A phenylalanine sits at the heart of this site, on a helix, with leucines nearby and arginines and aspartates around the margins. It belongs to the target, a SigE family RNA polymerase sigma factor from Actinomycetes.

Target sequence: MRPDEEQDYVAYVTARLPALRRLSYYLCKDEHRADDLVQSTITRLYVHWRRAREARDLHRYVDKMLVRTFLNDQRLGWWTRVWLTDRPRELPCPGGDMETKVVVHDALAQVPPRQRVVLVLRFLCDLPVTEVAELLGCSAGNVKSQTARGLARLRELLDLREFTVEEVGEHGSR

Starting minibinder, 66 residues: MSERIRRAYERIRREAFKSNKALILNIAIRAAYELGDKEVARAALREYERKGDREAVELLRELLSE

Predicted complex (target, then binder):
């Protein structure tokens, strides 16, 4: 990689890193896995930097690279397998989700994984339904359904009081 | 989209990668305009009323009045 190209790469990653960390957090929900995903993505971006620079929308190109890395990562392979098989294996828990939750300041993080990923791709990454469907290997109808279900779940979570715990510790009462 | 909401939305989009509040407001605005679904905005309004966040409340009330 030429020195001027490397400078552009470093500048881009430095500015984009917070966004990539946040996106990875919503995909993985595990800080360690999210850090690994970010690292894998920026390494892959380095290898493909010339091609990435030619993209019409660099942010979208990089966000898609991160999502594809997440879906194809062997440590995360269960997600791809579950997503593409349409085989439900989860036990129904009609009341369990409302029982006791670790209080988090982020309602979106508590949305079920398939719905959360769709909401993040549609609304944080600003991808149209068709591109989300292509990335996830599912139908546009499935993306629309998961969007609607995700928004309904997000609405419910926003009505719960469980988002404020970290703000309570802000005043130095330690 | 009103001029106030448009200006706020442009800032909110950039901040959505940094702030839970900005991400929720982004979703509320997008769901309302793209899907006609204001239920996230209504829930967010109740949340930010409880938190005393005047800026978010004012924006959400304007969104819901459309």
């Amino acid at each position: 990689m030429r020195p001027d190209e490397e400078q552009d790469y470093v500048a881009y990653v430095t500015a984009r890193l917070p966004a990539l960390r946040r996106l990875s957090y919503y995909l993985c929900k595990d800080e360690h896995r999210a850090d690994d995903l970010v690292q894998s993505t920026i390494t892959r971006l380095y290898v493909h930097w010339r091609r990435a620079r030619e993209a019409r929308d660099l942010h979208r190109y990089v966000d898609k690279m991160l999502v594809r890395t997440f879906l194809n990562d062997q440590r995360l392979g269960w997600w791809t397998r579950v997503w593409l098989t349409d085989r439900p294996r989860e036990l129904p828990c009609p009341g369990g989700d409302m029982e006791t939750k670790v209080v988090v300041h982020d309602a979106l993080a508590q949305v079920p994984p398939r719905q959360r990923v769709v909401l993040v791709l549609r609304f944080l990454c600003d991808l149209p339904v068709t591109e989300v469907a292509e990335l996830l290997g599912c139908s546009a109808g499935n993306v629309k359904s998961q969007t609607a279900r995700g928004l309904a779940r997000l609405r419910e979570l926003l009505d719960l009081r469980e988002f404020t715990v970290e703000e309570v510790g802000e005043h130095g009462s330690r | 989209m009103s001029e106030r909401i448009r200006r706020a939305y442009e800032r909110i989009r950039r901040e959505a990668f940094k702030s839970n509040k900005a991400l929720i407001l982004n979703i509320a605005i997008r769901a309302a305009y793209e899907l006609g679904d204001k239920e996230v905005a209504r829930a967010a309004l109740r949340e930010y009323e409880r938190k005393g966040d005047r800026e978010a409340v004012e924006l959400l009330r304007e969104l819901l009045s459309e």

The binder's second helix lays Leu23, Ile24 and Ile27 against a nonpolar surface that includes this phenylalanine, target Phe123, along with Leu108, Leu124 and Leu154. Its third helix follows the target from Leu151 to Asp159, and the loop after its first helix passes target Arg22.

All changes in binding described here are a computational model's assessment of interfaces that are themselves predicted, not measured. Each variant is made from, and compared with, the baseline, meaning the best design so far.

## Variant 1: I27L and R50K

I27L in helix 2, paired with R50K in helix 3, comes out far behind in the prediction. Binder Ile27 rests against target Phe123 and Leu154, while Arg50 only grazes target Leu158. The variant cannot be placed reliably on the target. Altered branching at the well-packed position 27 is the likelier cause, though the pairing prevents a firm assignment.

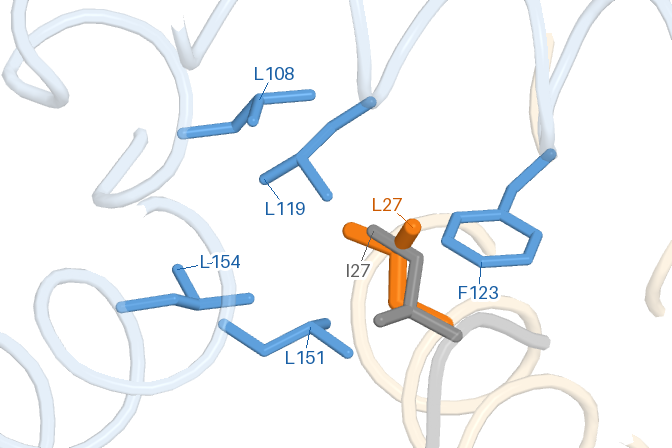
I27L near target Phe123 and Leu154, with the old side chain gray, the new one orange and target residues blue. Here and below, any dashes link polar atoms that lie close in one sampled model; a bond that most other predictions lack is treated as absent in the text.

## Variant 2: R13N and S19D

Together, R13N in helix 1 and S19D in the following loop are predicted to weaken binding. The shorter, neutral Asn13 gives up a salt bridge to target Asp126, and Asp19 lacks the backbone hydrogen bond that Ser19 makes to target Arg22. Binder Asn26 also loses its bond to the target's Phe123 backbone. Any of these losses could contribute.

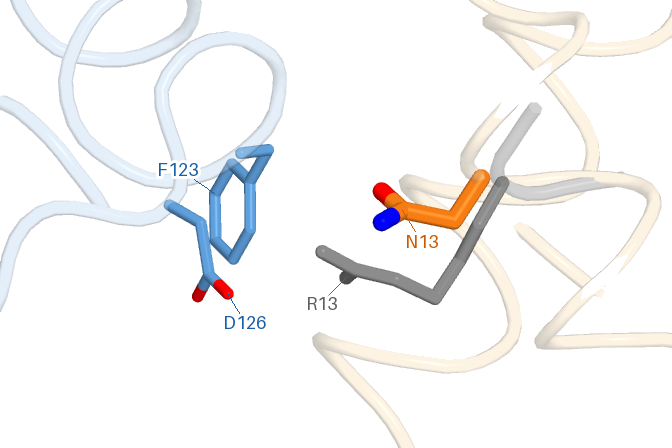
R13N beside target Phe123 and Asp126.

## Variant 3: E39S

E39S, in helix 3, leaves predicted binding about the same. Serine lies against target Arg155 as glutamate does, so the negative charge seems to add little here. The baseline keeps Glu39.

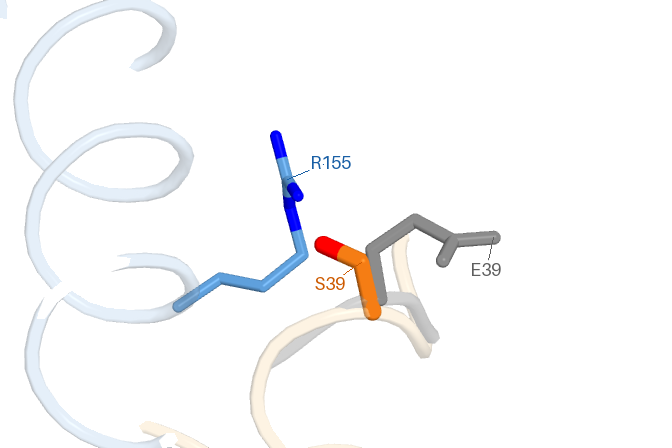
E39S next to target Arg155.

## Variant 4: N26Y and R30I

Placing N26Y and R30I in helix 2 is predicted to weaken binding greatly. In the baseline, Asn26 hydrogen-bonds to the backbone of target Phe123, while Arg30 leans on that residue and pairs with target Asp126. No dependable pose emerges for the variant. Isoleucine cannot form a salt bridge and tyrosine may be too bulky, but their effects are not separated.

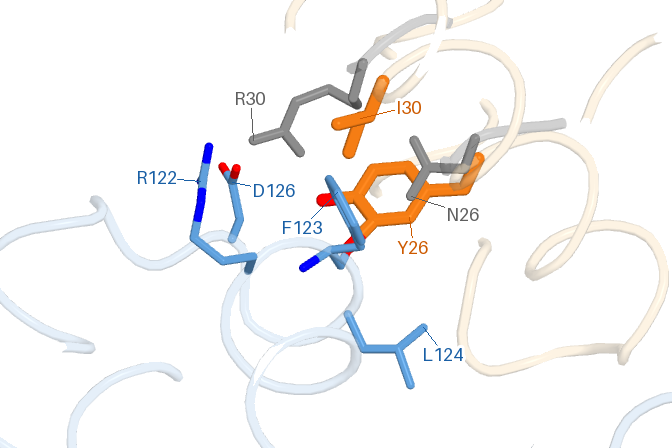
N26Y and R30I with target Arg122, Phe123, Leu124 and Asp126.

## Variant 5: N20K

With N20K at the start of helix 2, the design falls far behind in the prediction. Lysine stays against target Asp106 but exchanges a hydrogen bond to target Arg22 for one to the His105 backbone. Binder Ala16 and Ser19 lose their backbone bonds to that arginine, although Phe17 gains one. A long cation so close to an arginine plausibly unsettles the loop.

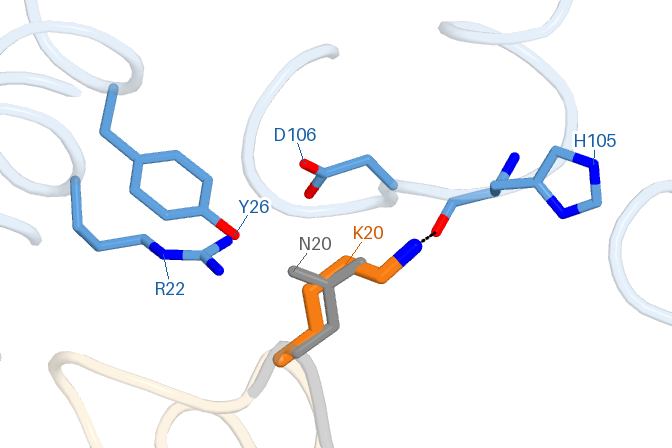
N20K among target Arg22, Tyr26, His105 and Asp106.

## Variant 6: L23Y and E34Q

The helix 2 substitutions L23Y and E34Q are predicted to weaken binding sharply. Binder Tyr23 still meets target Leu108 and Leu124 but no longer target Tyr26, and neutral Gln34 forfeits the salt bridge to target Arg122. Binder Ser19 also lets go of target Arg22. The cost could come from a hydroxyl in nonpolar surroundings, the missing charge pair, or both.

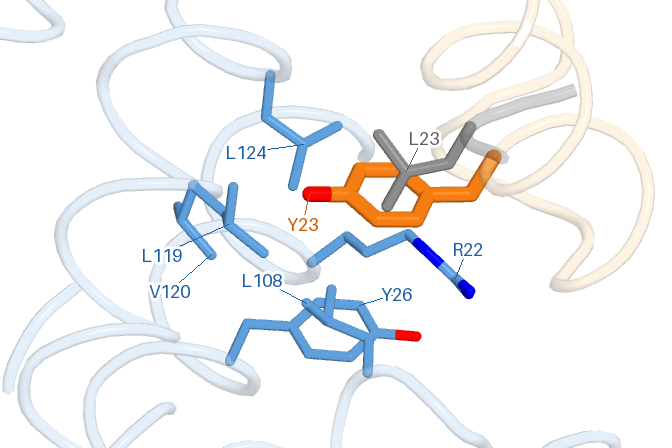
L23Y with target Tyr26, Leu108 and Leu124.

## Variant 7: V40Y

V40Y, in helix 3, ends up far behind in the prediction. The compact valine sits against target Leu151, whereas the tyrosine variant has no trustworthy placement. There is probably too little room between the helices for a large ring.

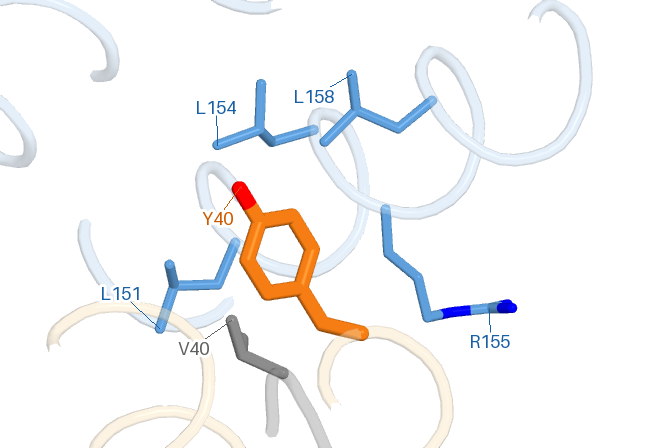
V40Y facing target Leu151, Leu154, Arg155 and Leu158.

## Variant 8: F17Y

F17Y, in the loop after helix 1, is predicted to strengthen binding. The ring keeps its contacts with target Ala19 and Leu124, and the residue now hydrogen-bonds to target Asp63 and the Leu124 backbone. The added hydroxyl apparently finds polar partners without disturbing the packing. This variant becomes the baseline.

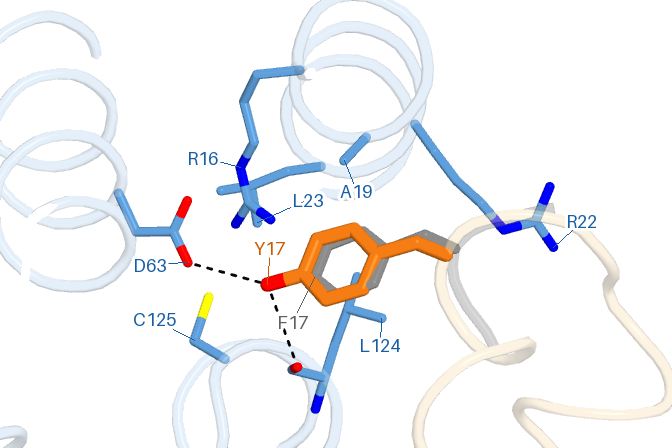
F17Y with target Ala19, Asp63 and Leu124.

## Variant 9: Y17F and N20Q

Combining Y17F with N20Q puts the design behind in the prediction. Binder Phe17 retains the ring contacts but not the tyrosine's hydrogen bonds. Gln20 still touches target Asp106, yet lacks the bonds to target Arg22 and Tyr26 that Asn20 makes in this baseline. The reversion alone could explain the result, so glutamine's share is uncertain.

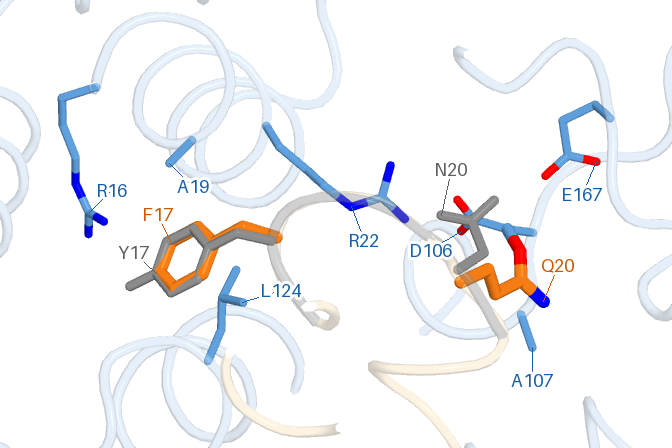
Y17F and N20Q near target Ala19, Arg22, Asp106 and Leu124.

## Variant 10: Y17F and E47A

Y17F with E47A, in helix 3, comes out roughly level in the prediction. The tyrosine's hydrogen bonds disappear again, but Ala47 settles against target Phe163, where Glu47 merely brushes target Leu158 and Arg161. Binder Asn20 and Arg30 gain bonds to the target backbone, and Lys51 meets target Thr164. These gains may offset the missing hydroxyl. The baseline retains Tyr17 and Glu47.

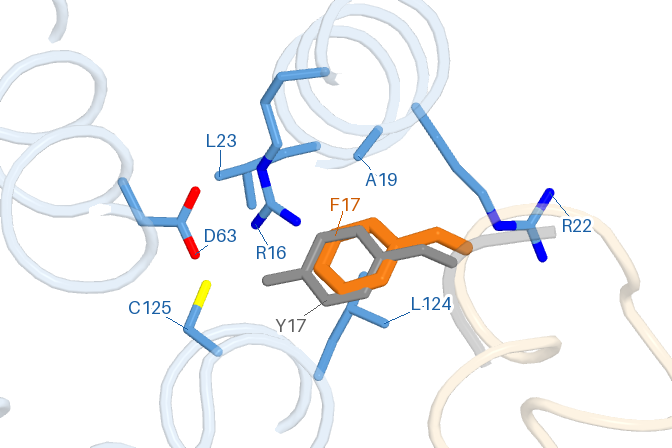
Y17F beside target Ala19, Asp63 and Leu124.

## Variant 11: S19N and E47D

S19N and E47D make little difference to predicted binding. Binder residue 19 now has only a glancing contact with target Arg22, whether it is serine or asparagine. Asp47 replaces a loosely engaged glutamate and lies near the like-charged target Glu162, with no evident net penalty. Neither substitution is kept.

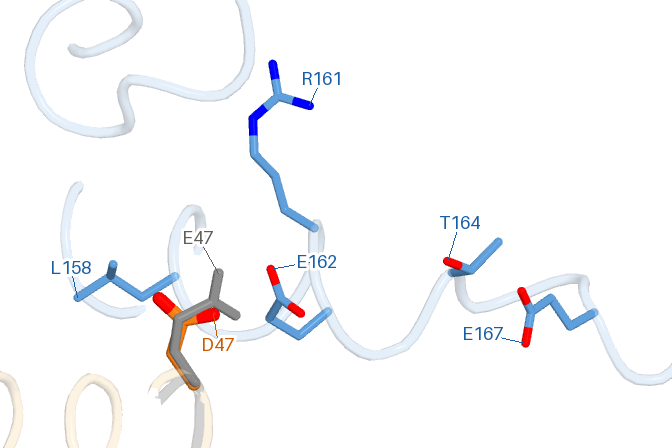
E47D near target Leu158, Arg161 and Glu162.

## Variant 12: Y17P

The loop substitution Y17P is predicted to weaken binding substantially. Proline still touches target Leu124, but the contact with target Ala19 and the tyrosine's hydrogen bonds are gone. Since phenylalanine costs less here, the aromatic ring probably matters in itself, and proline may also distort the loop.

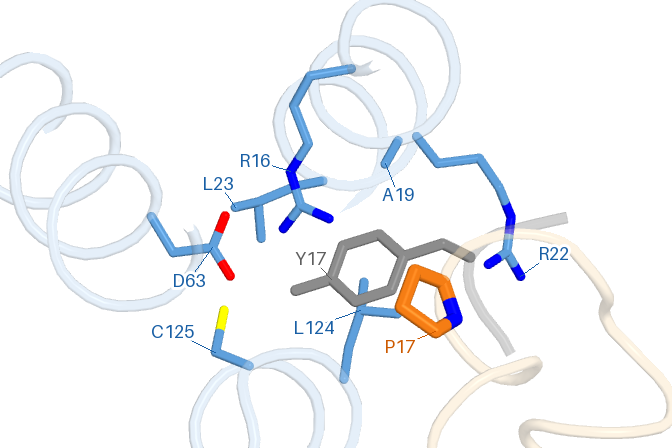
Y17P with target Ala19, Asp63 and Leu124.

## Variant 13: Y17T and G52S

A variant carrying Y17T and G52S, both in loops, lands far behind in the prediction. Its position on the target is too uncertain for contacts to be read. Binder Gly52 has no consistent partner, so suspicion falls on Thr17, which is too short to stand in for tyrosine between target Ala19, Asp63 and Leu124. A conformational cost from replacing glycine remains possible.

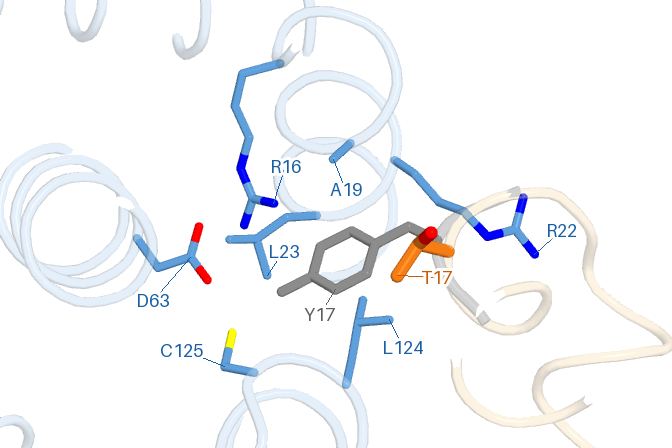
Y17T, with the variant overlaid on the earlier design's pose, near target Ala19, Asp63 and Leu124.

## Variant 14: N20K

N20K, now alongside Tyr17, is again predicted to weaken binding greatly. Lysine keeps the contact with target Asp106 but loses asparagine's hydrogen bonds to target Arg22 and Tyr26. Binder Lys51 also comes near target Arg161, another positive charge. The same result in both backgrounds suggests that lysine suits position 20 poorly.

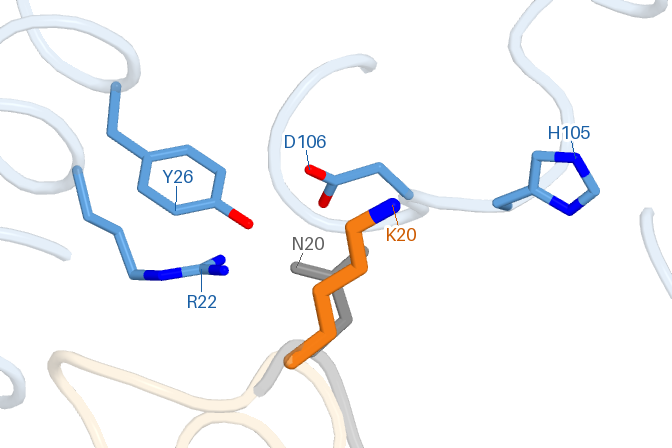
N20K beside target Arg22, Tyr26 and Asp106.

## Variant 15: N20P and E47H

N20P together with E47H comes out ahead in the prediction. Pro20 gives up asparagine's hydrogen bonds and nestles against target Arg22 and Asp106, at the start of a helix, where proline is often comfortable. His47 lies against target Leu158 and bonds to its backbone, a closer engagement than glutamate's.

Further hydrogen bonds join binder Tyr17 to target Arg16, the binder's Lys18 backbone to target Arg22, and binder Arg50 to the target's Leu160 backbone. Neither substitution can be credited alone, and both enter the baseline.

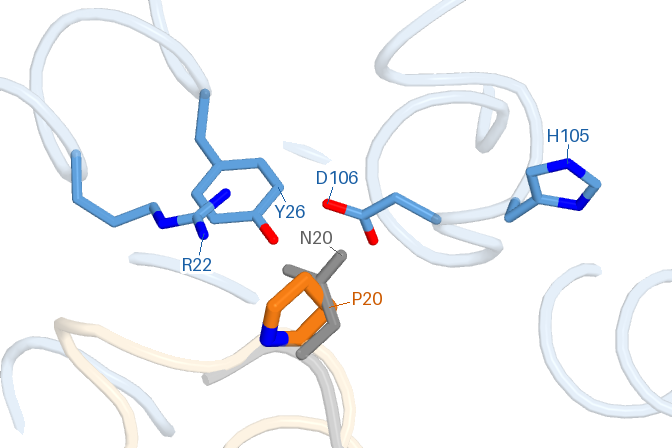
N20P among target Arg22, Tyr26, His105 and Asp106.

## Variant 16: R30Y

R30Y, in helix 2, drops the design far behind in the prediction. Tyrosine touches target Arg122, Phe123, Thr147 and Leu151, but surrenders arginine's salt bridge to target Asp126 and its bond to the Arg122 backbone. The binder shifts, and its Tyr17 loses the hydrogen bonds to target Arg16, Asp63 and Leu124. The new contacts apparently cannot replace the polar ones that hold the binder in register.

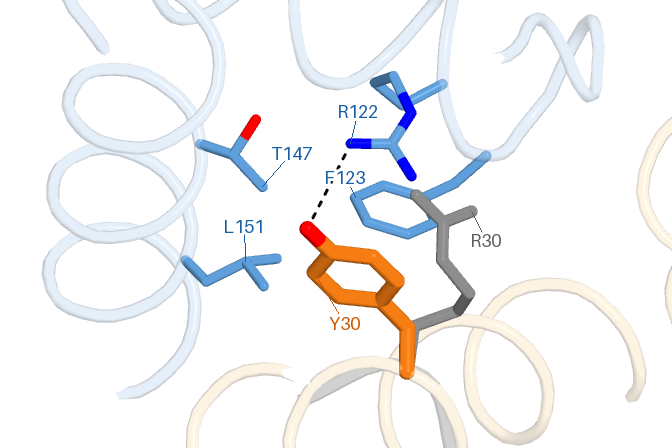
R30Y, with the old binder overlaid on the new pose, near target Arg122, Phe123, Thr147 and Leu151.

## Variant 17: P20V and D37F

P20V, with D37F in the loop before helix 3, is predicted to weaken binding severely. Valine contacts target Tyr26 instead of Arg22 and Asp106, and binder Tyr17 loses its bond to target Arg16. Phe37 meets target Leu151 more fully than aspartate does. Losing proline's fit at the helix start is a plausible cause, but the phenylalanine may share the blame.

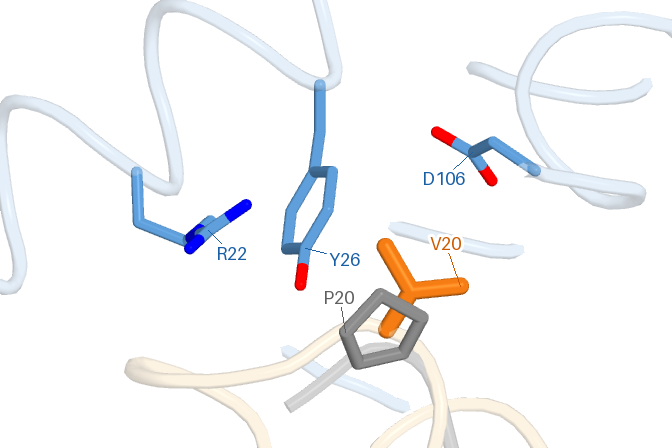
P20V with target Arg22, Tyr26 and Asp106.

## Variant 18: L23F

With L23F in helix 2, predicted binding is essentially unchanged. Phenylalanine preserves leucine's contacts with target Tyr26, Leu108 and Leu124 and also reaches target Val120 and Phe123. The pocket seems to accept a larger nonpolar group, although the contacts do not explain why it brings no gain. Leu23 stays in the binder.

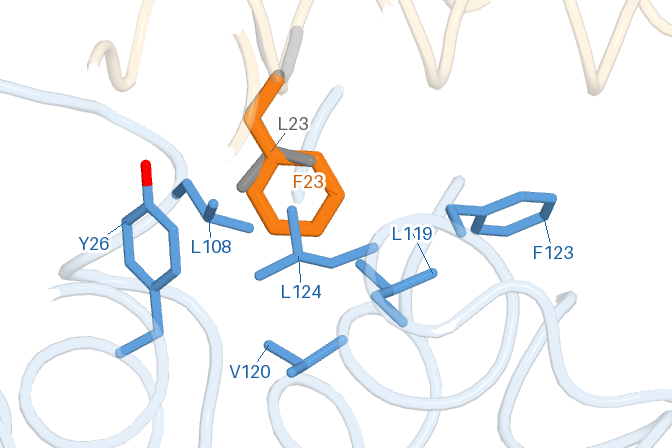
L23F among target Tyr26, Leu108, Val120, Phe123 and Leu124.

## The final design and what the target wants

The best design is variant 15, which carries F17Y, N20P and E47H and comes out far ahead of the start in the prediction, with a confidently modelled interface.

Final sequence: MSERIRRAYERIRREAYKSPKALILNIAIRAAYELGDKEVARAALRHYERKGDREAVELLRELLSE

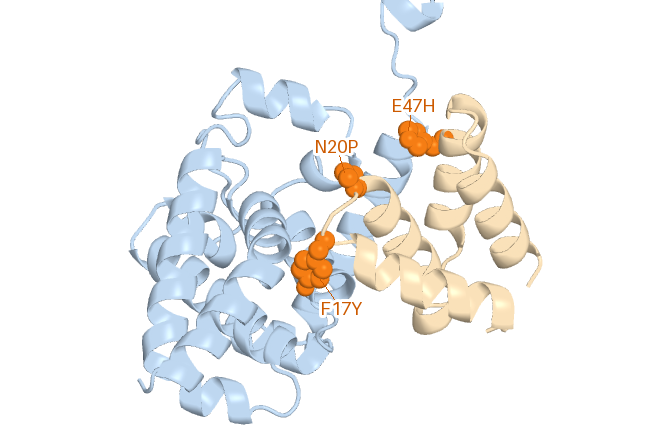
The whole final complex, with the target pale blue, the binder pale orange and side chains that differ from the start as orange spheres.

The predictions favor a closely fitted aliphatic core, with binder Leu23, Ile24, Ile27 and Val40 covering target Phe123 and the surrounding leucines. Position 23 also accepts phenylalanine, whereas tyrosine at 40 is strongly disfavored. Leucine at 27 and tyrosine at 23 are suspect, though each appears only with another substitution.

Around that core, the favored designs keep specific polar partners. The clearest is binder Arg30, which both lies against target Phe123 and pairs with target Asp126. Evidence from paired substitutions also supports keeping binder Arg13 and Glu34 for their salt bridges, and Asn26 for its bond to the target backbone.

Near target Arg22, the predictions prefer an aromatic ring at binder position 17, best of all tyrosine with its hydroxyl, and disfavor proline there or lysine at 20. They favor proline at 20 in combination with histidine at 47, which engages target Leu158 from helix 3. Position 39 appears to need no charge. Extra bulk alone earns no predicted advantage in these variants, and the favored changes preserve the core while adding hydrogen bonds around its edge.